# Fitting a nanobody to a plasmid stabilization protein

A lysine projects from a strand at the edge of our target site on a bacterial plasmid stabilization protein. Nearby helices present a hydrophobic patch bordered by mostly acidic residues. All structures and binding outcomes here come from computation, not measurement.

Target sequence: MPAYKVSITSAAERDIDESVKYICRDNTAAADKWLREILDRIAFLEKFPARAPRIPEFSAVGEDYRHLVFRNHRIVFRIKGKAVIVMRVVHSARLLELDEHRE

Starting nanobody: QVQLQESGGGLVQAGGSLRLSCAASEHSFRFRPLGWFRQAPGKEREFVAAIGWFGSSTYYADSVKGRFTISRDNAKRTQYLQMSSLKPEDTAVYYCAANQYLTDYFEEEDFAYWGQGTQVTVSS

Here is the predicted structure of the unmutated complex.
């Protein structure tokens, strides 16, 4: 029985789909492997999501934002009660922008 | 918006077969657990089958085990319910559903997105 329920935003799903398409251009097997592994890592946030480091830039937002780096991608998520909401999945070298609070 | 569209229902003789299809219009549904539920007149909607987000985990109600098979084609964003050895008791409106969570640990009440339903009628 998991301690947290994990969901994913449309933005994060599009991020994942874009990465799959990119990898698949040269190697379908690598894209399938990457997809399975990234989704396994996301699902594992059911366990101890609060062990992941907080994102310092968002302390003023009042939300519990955290991140992991996995397979050269940054998984950005927030914790709210017993929910984990994956917000973005972006290449780890990319600057992170979260737009949900400014619109 | 969540858009699920069932097809493949109809009238079939007992002992026959049908294949139901459920198409999803959004990429977001290929990552979610998907399932089928059914509702006969005057009865509560009941779970039939579900397939986990990796496609390798499948779950069936006892009443359909061995007769129904759920599968998923992620390239076409479609799930299928192959129904065989149909009985009059299988007569119902069949609904495709998607879970709001991205885990294999799901409850029936976590299915939050629903199609319009397709009628299956099994005659004696």
């Amino acid at each position: 029985m998991p301690a947290y329920k994990v969901s994913i935003t449309s933005a994060a799903e599009r991020d994942i789909d874009e990465s799959v398409k990119y990898i698949c251009r040269d190697n379908t097997a690598a894209a399938d492997k990457w997809l399975r592994e990234i989704l396994d890592r996301i699902a594992f946030l059911e366990k101890f999501p609060a062990r992941a480091p907080r994102i310092p830039e968002f302390s003023a937002v009042g939300e519990d934002y955290r991140h992991l780096v996995f397979r050269n991608h940054r998984i950005v998520f927030r914790i709210k009660g017993k929910a984990v909401i994956v917000m973005r999945v972006v290449h780890s070298a990319r600057l992170l922008e979260l737009d949900e609070h400014r619109e | 918006q969540v858009q699920l569209q069932e097809s493949g229902g109809g009238l079939v003789q007992a002992g026959g077969s049908l294949r139901l299809s459920c198409a999803a219009s959004e990429h977001s549904f290929r990552f979610r657990p998907l399932g089928w539920f059914r509702q006969a007149p005057g009865k509560e909607r009941e779970f039939v089958a579900a397939i986990g987000w990796f496609g390798s985990s499948t779950y069936y109600a006892d009443s359909v085990k061995g007769r129904f098979t759920i599968s998923r084609d992620n390239a076409k964003r479609t799930q299928y319910l192959q129904m065989s050895s149909l009985k009059p008791e299988d007569t119902a409106v069949y609904y495709c559903a998607a879970n709001q969570y991205l885990t294999d640990y799901f409850e029936e009440e976590d299915f939050a997105y629903w199609g319009q339903g397709t009628q299956v009628t099994v005659s004696s």

Numbering is sequential along each chain, with no antibody scheme. Substitutions are always in the nanobody, and target residues are labelled as such. Each trial modifies the parent, meaning the best design so far.

## Trial 1

Q: In CDR1, S28 grazes target E13 and R30 forms a salt bridge with target D17. F54 in CDR2 rests on target R36 and D40, and Y105 in CDR3 on target P2 and E46. Does S28R/R30P/F54W/Y105R enhance affinity?

A: No, predicted affinity is diminished. No reliable pose emerges, though losing the salt bridge and constraining CDR1 with proline may contribute.

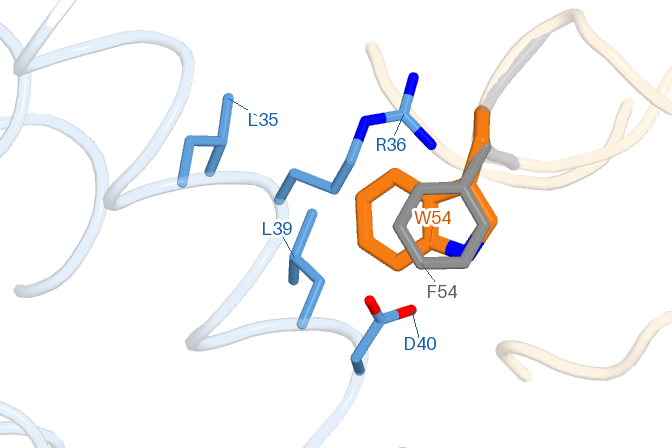
F54W laid onto the parent's pose, with the old side chain gray, the new orange, and target L35, R36, L39 and D40 blue. Throughout, dashed lines are the polar contacts of just the one model drawn; a bond that most other predictions lack is treated as absent in the text.

## Trial 2

Q: S28 grazes target E13, which pairs with R32. Y101 touches target K5, while L102 contacts target I8 and bonds backbone to backbone with target V6. What happens to binding with S28N/R32Y/Y101F/L102I?

A: It is predicted to rise, and this becomes the parent. N28 and Y32 both hydrogen-bond to target E13, F101 adds target V6 and S7, and I102 adds target I42 and A43. Broader packing plausibly helps, but no substitution is isolated.

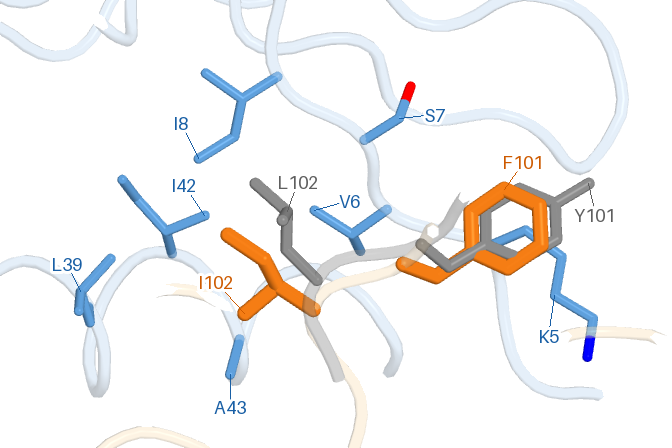
L102I and Y101F beside target K5 to I8, I42 and A43.

## Trial 3

Q: R30 pairs with target D17, I102 nestles against target I8, I42 and A43, T103 hydrogen-bonds to target E46, and E107 brushes target K5. Does R30Y/I102L/T103R/E107L improve or worsen binding?

A: It greatly worsens predicted binding, leaving no dependable pose. Disrupting polar contacts in two loops at once may be responsible.

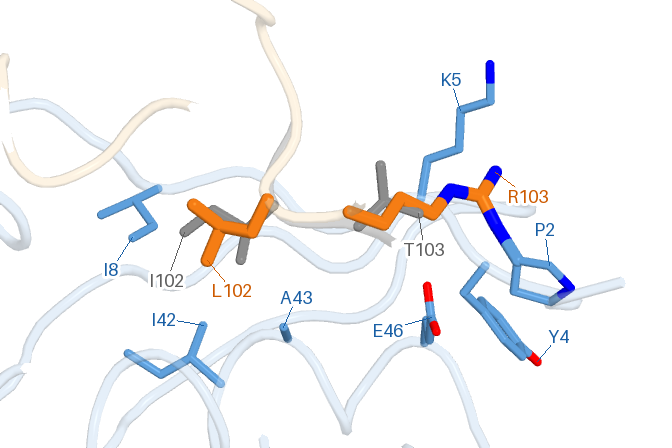
I102L and T103R near target I8, I42, A43 and E46.

## Trial 4

Q: D110 in CDR3 forms a salt bridge with target K5. Does D110N show enhanced affinity over the parent?

A: No, predicted affinity is sharply diminished, and the nanobody cannot be placed with confidence. Asparagine keeps roughly the shape of aspartate without its charge, so attraction to the lysine appears important.

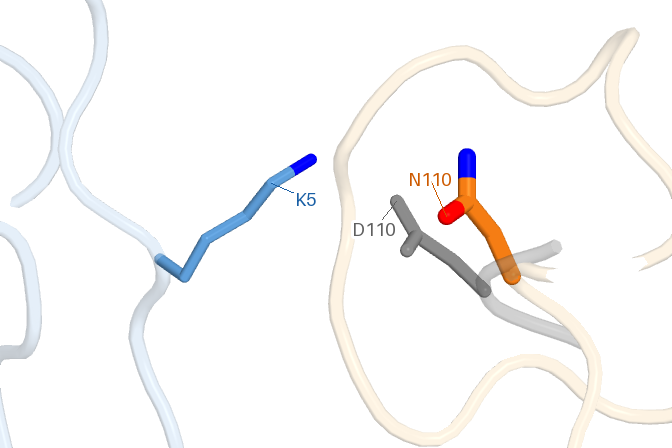
D110N laid onto the parent's pose beside target K5.

## Trial 5

Q: T103 hydrogen-bonds to target E46. What happens to binding with T103E?

A: It is expected to go down. E103 touches target K5 but also lies close to target E46, probably exchanging a hydrogen bond for repulsion between acids.

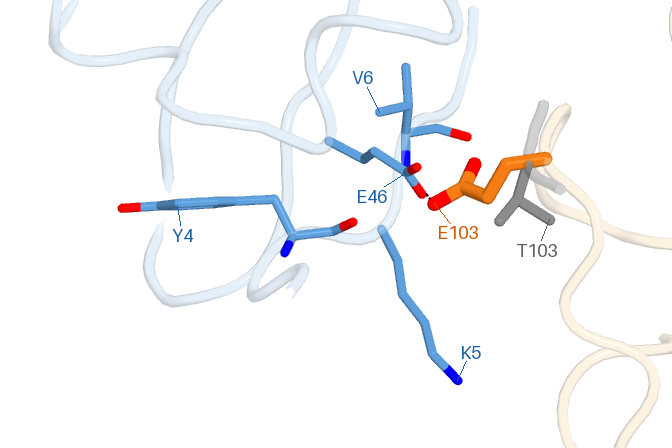
T103E among target Y4, K5, V6 and E46.

## Trial 6

Q: D104 in CDR3 sits close to target E46, another acid. Can you tell whether D104N improves or worsens binding?

A: It improves predicted binding and is carried forward. N104 makes a backbone-mediated hydrogen bond with target E46, and removing the charge likely relieves repulsion. Elsewhere, W53 gains a hydrogen bond to target D40, and I102 reaches target L39.

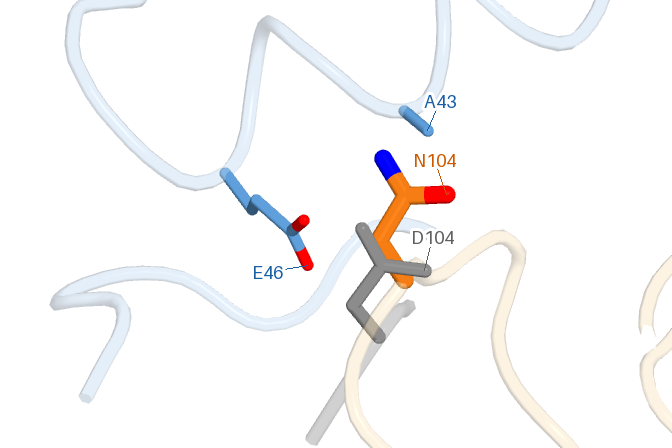
D104N beside target A43 and E46.

## Trial 7

Q: F31 in CDR1 lies against target E13, I16, L35 and L39. F101 covers target K5 and V6, and T103 bonds to target E46. Does F31W/F101S/T103S enhance affinity?

A: No, computed affinity is much diminished. Without a trustworthy pose the cause is uncertain, but serine would cover far less of the strand than phenylalanine.

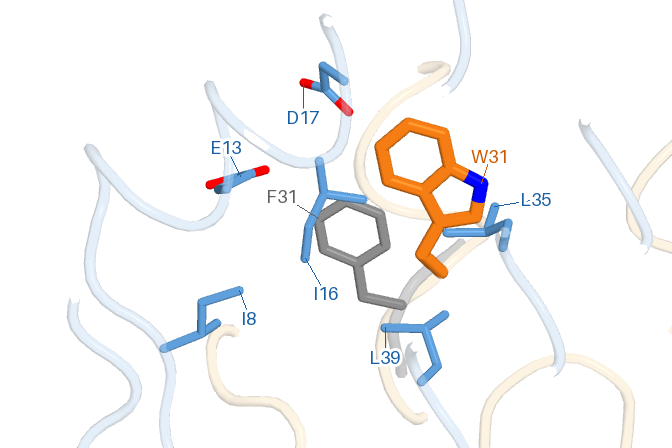
F31W among target E13, I16, L35 and L39.

## Trial 8

Q: N28 and Y32 hydrogen-bond to target E13, while F54 leans on target D32, L35 and R36. What happens with N28D/Y32G/F54R?

A: Predicted binding falls steeply, with no convincing pose. Possible causes are an acid near target E13, an arginine near target R36 and the loss of two aromatic rings.

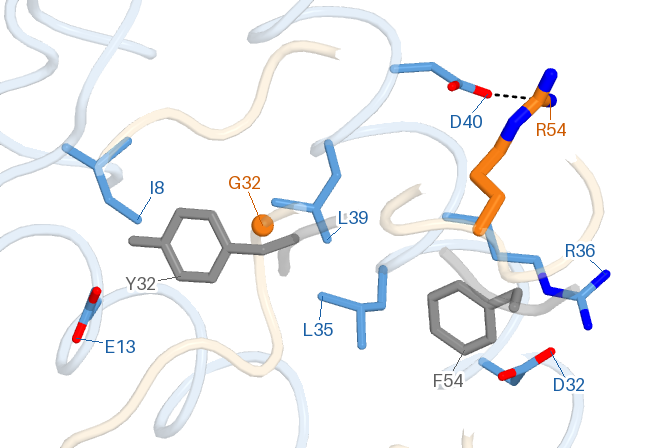
F54R and Y32G with target E13, D32, L35 and R36.

## Trial 9

Q: R30 pairs with target D17, F31 and I102 share target L39 in the hydrophobic patch, and F101 covers target K5 and V6. Does R30Y/F31L/F101Y/I102V improve or worsen binding?

A: It worsens modelled binding. Y30 lacks the salt bridge, L31 misses target L35, and V102 misses target L39, while Y101 keeps the same partners. The smaller side chains at 31 and 102 probably underfill the patch.

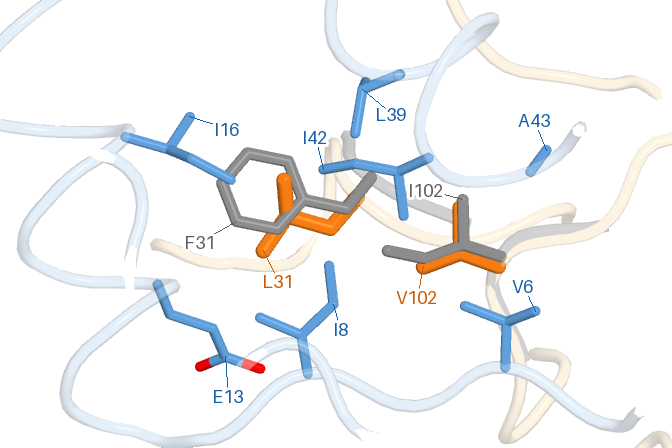
I102V and F31L with target I8, I16, L39 and I42.

## Trial 10

Q: F31 contacts target E13, I16, L35 and L39. Does F31W alone enhance affinity?

A: No, predicted affinity is diminished. W31 reaches target D17 but loses target L35, and I102 slips off target L39. In this parent, the larger ring seems to disturb neighbouring packing.

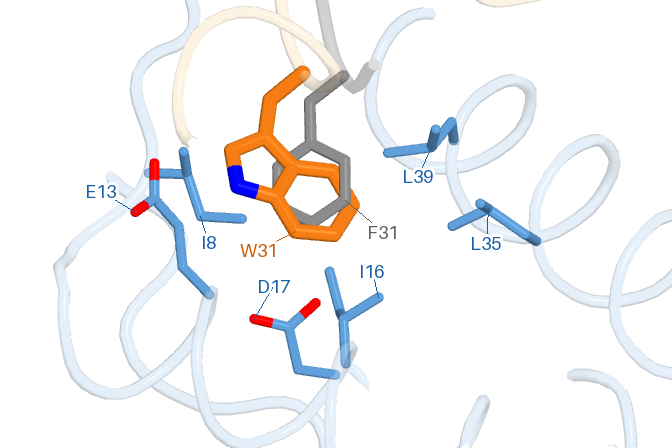
F31W beside target I16, D17, L35 and L39.

## Trial 11

Q: R30 pairs with target D17, F31 spans the hydrophobic patch, and F54 meets target D32, L35 and R36. What happens with R30W/F31V/F54N?

A: Binding is predicted to drop markedly. W30 lies against target D17, V20 and L35, but V31 retains only target L39 and N54 scarcely reaches target R36. The new ring apparently cannot offset the lost packing and salt bridge.

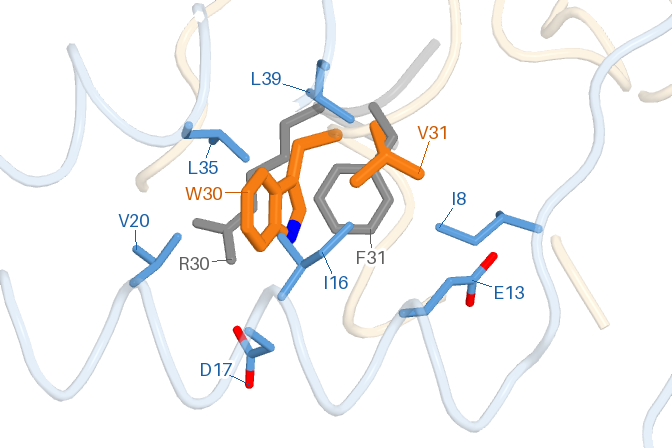
F31V and R30W near target D17, V20, L35 and L39.

## Trial 12

Q: N28 bonds to target E13, I102 to target V6 and N104 to target E46, while E107 now pairs with target K5. Does N28S/I102L/N104D/E107D improve or worsen binding?

A: It greatly worsens predicted binding. L102 and D107 keep the same partners, but S28 and D104 lose their hydrogen bonds. Reversing trial 6 likely explains part of the decline.

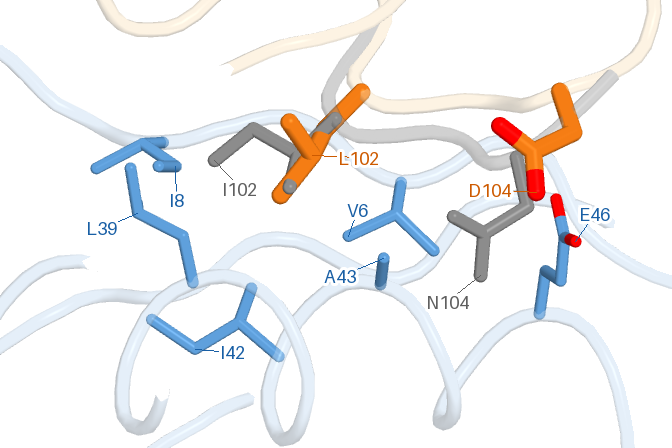
I102L and N104D with target V6, L39, I42 and E46.

## Trial 13

Q: H27 in CDR1 hydrogen-bonds to target D17, and W53 in CDR2 to target D40. F31, W53 and I102 surround target L39. Does H27N/F31I/W53N/I102Y enhance affinity?

A: No, expected affinity is far lower, and no pose is credible. Reshaping three side chains around one leucine may dismantle the hydrophobic centre.

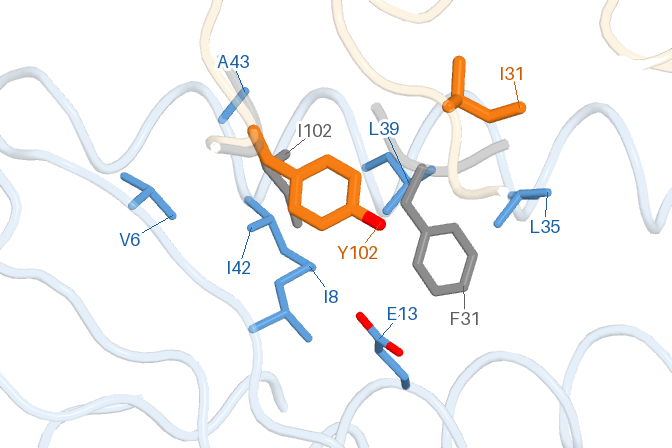
I102Y and F31I near target I8, L35, L39 and I42.

## Trial 14

Q: Y105 touches target P2, E46 and K47, hydrogen-bonding to the last. What happens to binding with Y105T?

A: It is predicted to stay about level, so the parent is retained. T105 only skims target E46, and H27 and N104 lose hydrogen bonds. The contacts do not explain why this costs so little.

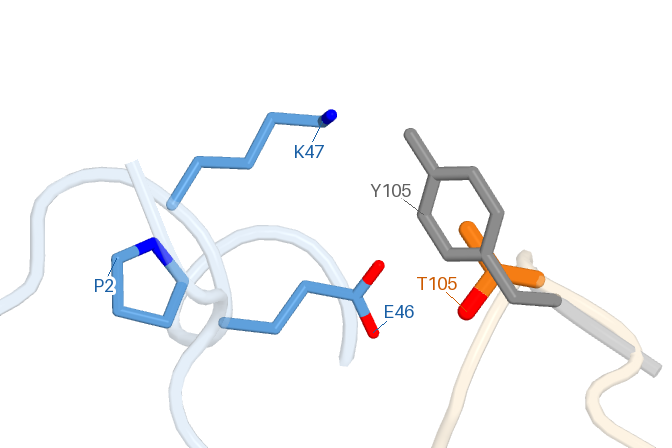
Y105T beside target P2, E46 and K47.

## Trial 15

Q: F31 occupies the hydrophobic patch, W53 contacts target L39, D40 and A43, and Y105 meets target P2, E46 and K47. Does F31W/W53R/Y105T improve or worsen binding?

A: It improves predicted binding, and all three substitutions enter the parent. R53 forms a salt bridge with target D40, W31 adds target D17 while keeping target L35, and T105 touches target K5. R30 trades target D17 for target D32.

In isolation, F31W is unfavourable and Y105T neutral. The new salt bridge is therefore a plausible explanation, but W53R is untested alone and the three may cooperate.

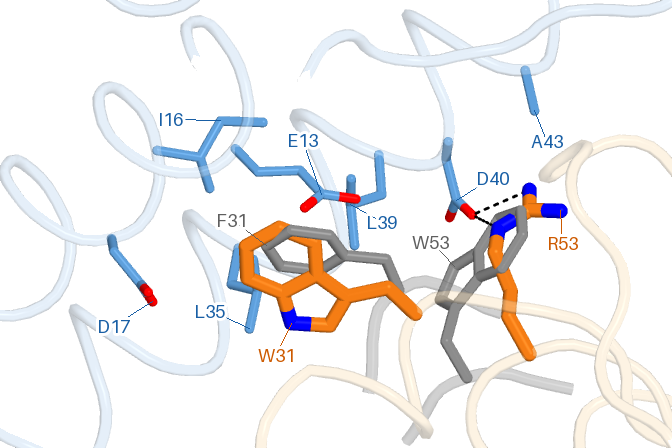
F31W and W53R with target D17, L35, L39 and D40.

## Trial 16

Q: W31 covers the patch, Y32 bonds to target E13, F101 lines target K5 to S7, and I102 meets target V6, I42 and A43. Does W31F/Y32R/F101E/I102F enhance affinity?

A: No, modelled affinity is greatly diminished, with no reliable pose. F31 and R32 both occur in the starting interface, so suspicion falls on lost packing at 101 and crowding at 102.

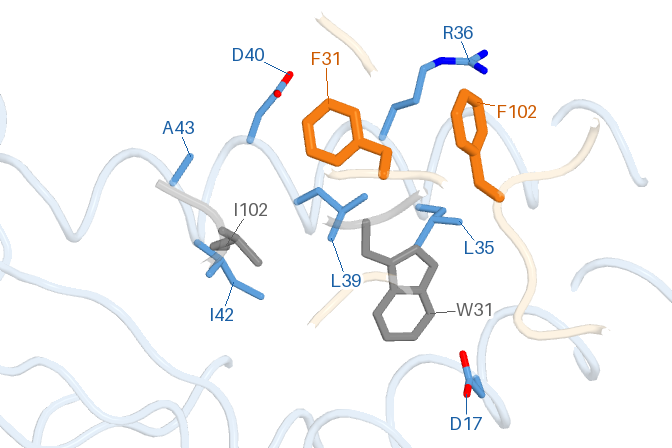
W31F and I102F near target L35, L39, I42 and A43.

## Trial 17

Q: Y32 bonds to target E13, and T103 now to the backbone of target V6. F54 rests on target L35, R36 and L39, and D110 pairs with target K5. What happens with Y32Q/F54T/T103E/D110M?

A: Predicted binding goes down sharply, and the placement is uncertain. Trials 4 and 5 suggest two causes: removing the charge at 110 and adding one at 103.

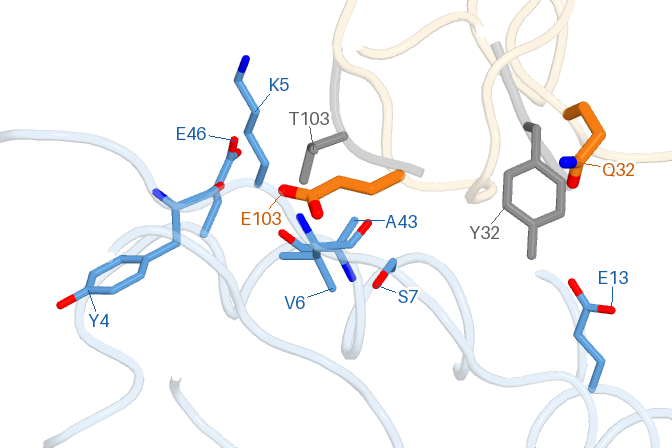
T103E and Y32Q laid onto the parent's pose near target V6, E13 and E46.

## Trial 18

Q: W31 covers the patch, Y32 bonds to target E13, Q100 in CDR3 grazes target S7, and F101 lines the strand. Does W31P/Y32R/Q100Y/F101L improve or worsen binding?

A: It makes computed binding much worse, with no dependable pose. Three interface aromatics disappear, and proline may also distort CDR1.

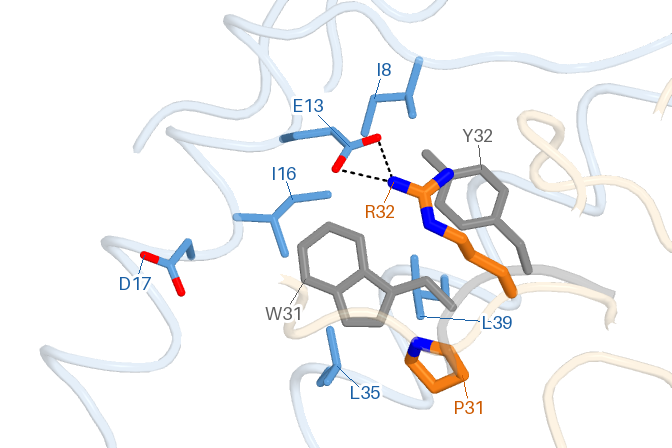
W31P and Y32R beside target E13, I16, L35 and L39.

## Trial 19

Q: W31 contacts target E13, I16, D17, L35 and L39, Q100 grazes target S7, and F101 lines target K5 to S7. Does W31L/Q100K/F101Y enhance affinity?

A: No, predicted affinity is diminished. K100 and Y101 keep the same partners, whereas L31 retains only target E13 and L39. Reduced coverage of the patch is the likeliest cause.

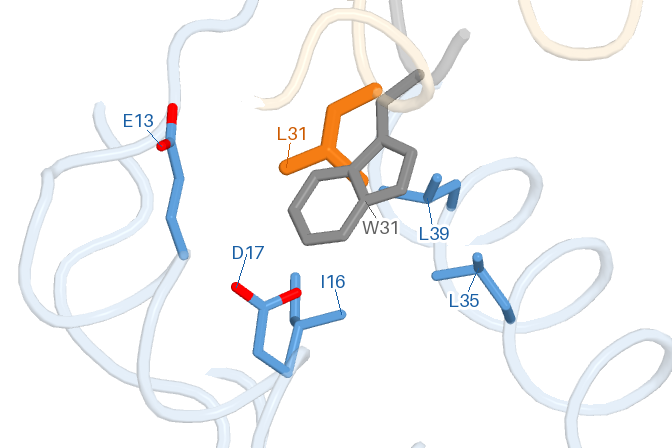
W31L among target E13, I16, D17, L35 and L39.

## What this target wants

The best design comes from trial 15 and is predicted to bind far better than the start. It carries S28N/F31W/R32Y/W53R/Y101F/L102I/D104N/Y105T.

Final sequence: QVQLQESGGGLVQAGGSLRLSCAASEHNFRWYPLGWFRQAPGKEREFVAAIGRFGSSTYYADSVKGRFTISRDNAKRTQYLQMSSLKPEDTAVYYCAANQFITNTFEEEDFAYWGQGTQVTVSS

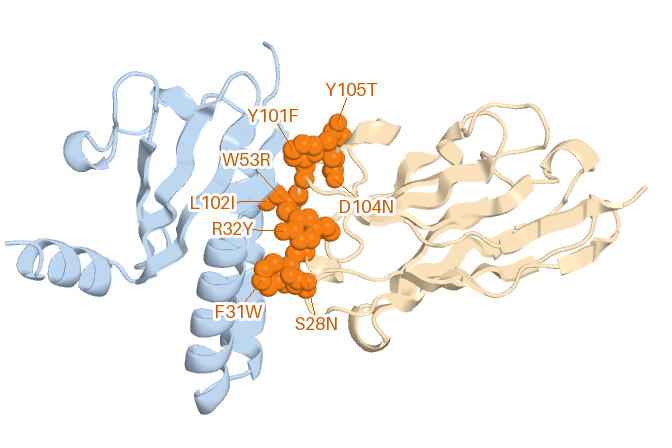
The final complex, with the target pale blue, the nanobody pale orange, and side chains that differ from the start as orange spheres.

The predictions favor aromatics at nanobody positions 31 and 54 over target L35 and L39, with the choice of phenylalanine or tryptophan at 31 depending on the accompanying residues. Along the strand, they favor F101 for packing, and I102 and T103 for hydrogen bonds to the backbone of target V6. Many of these preferences rest on combined substitutions.

Around that centre, they favor matched polar partners: D110 for target K5, R53 for target D40, and hydrogen-bond donors at 28 and 32 for target E13. Position 105 accepts tyrosine or threonine. They disfavor neutralizing D110, placing acids at 103 or 104 beside target E46, and shrinking the side chain at 31.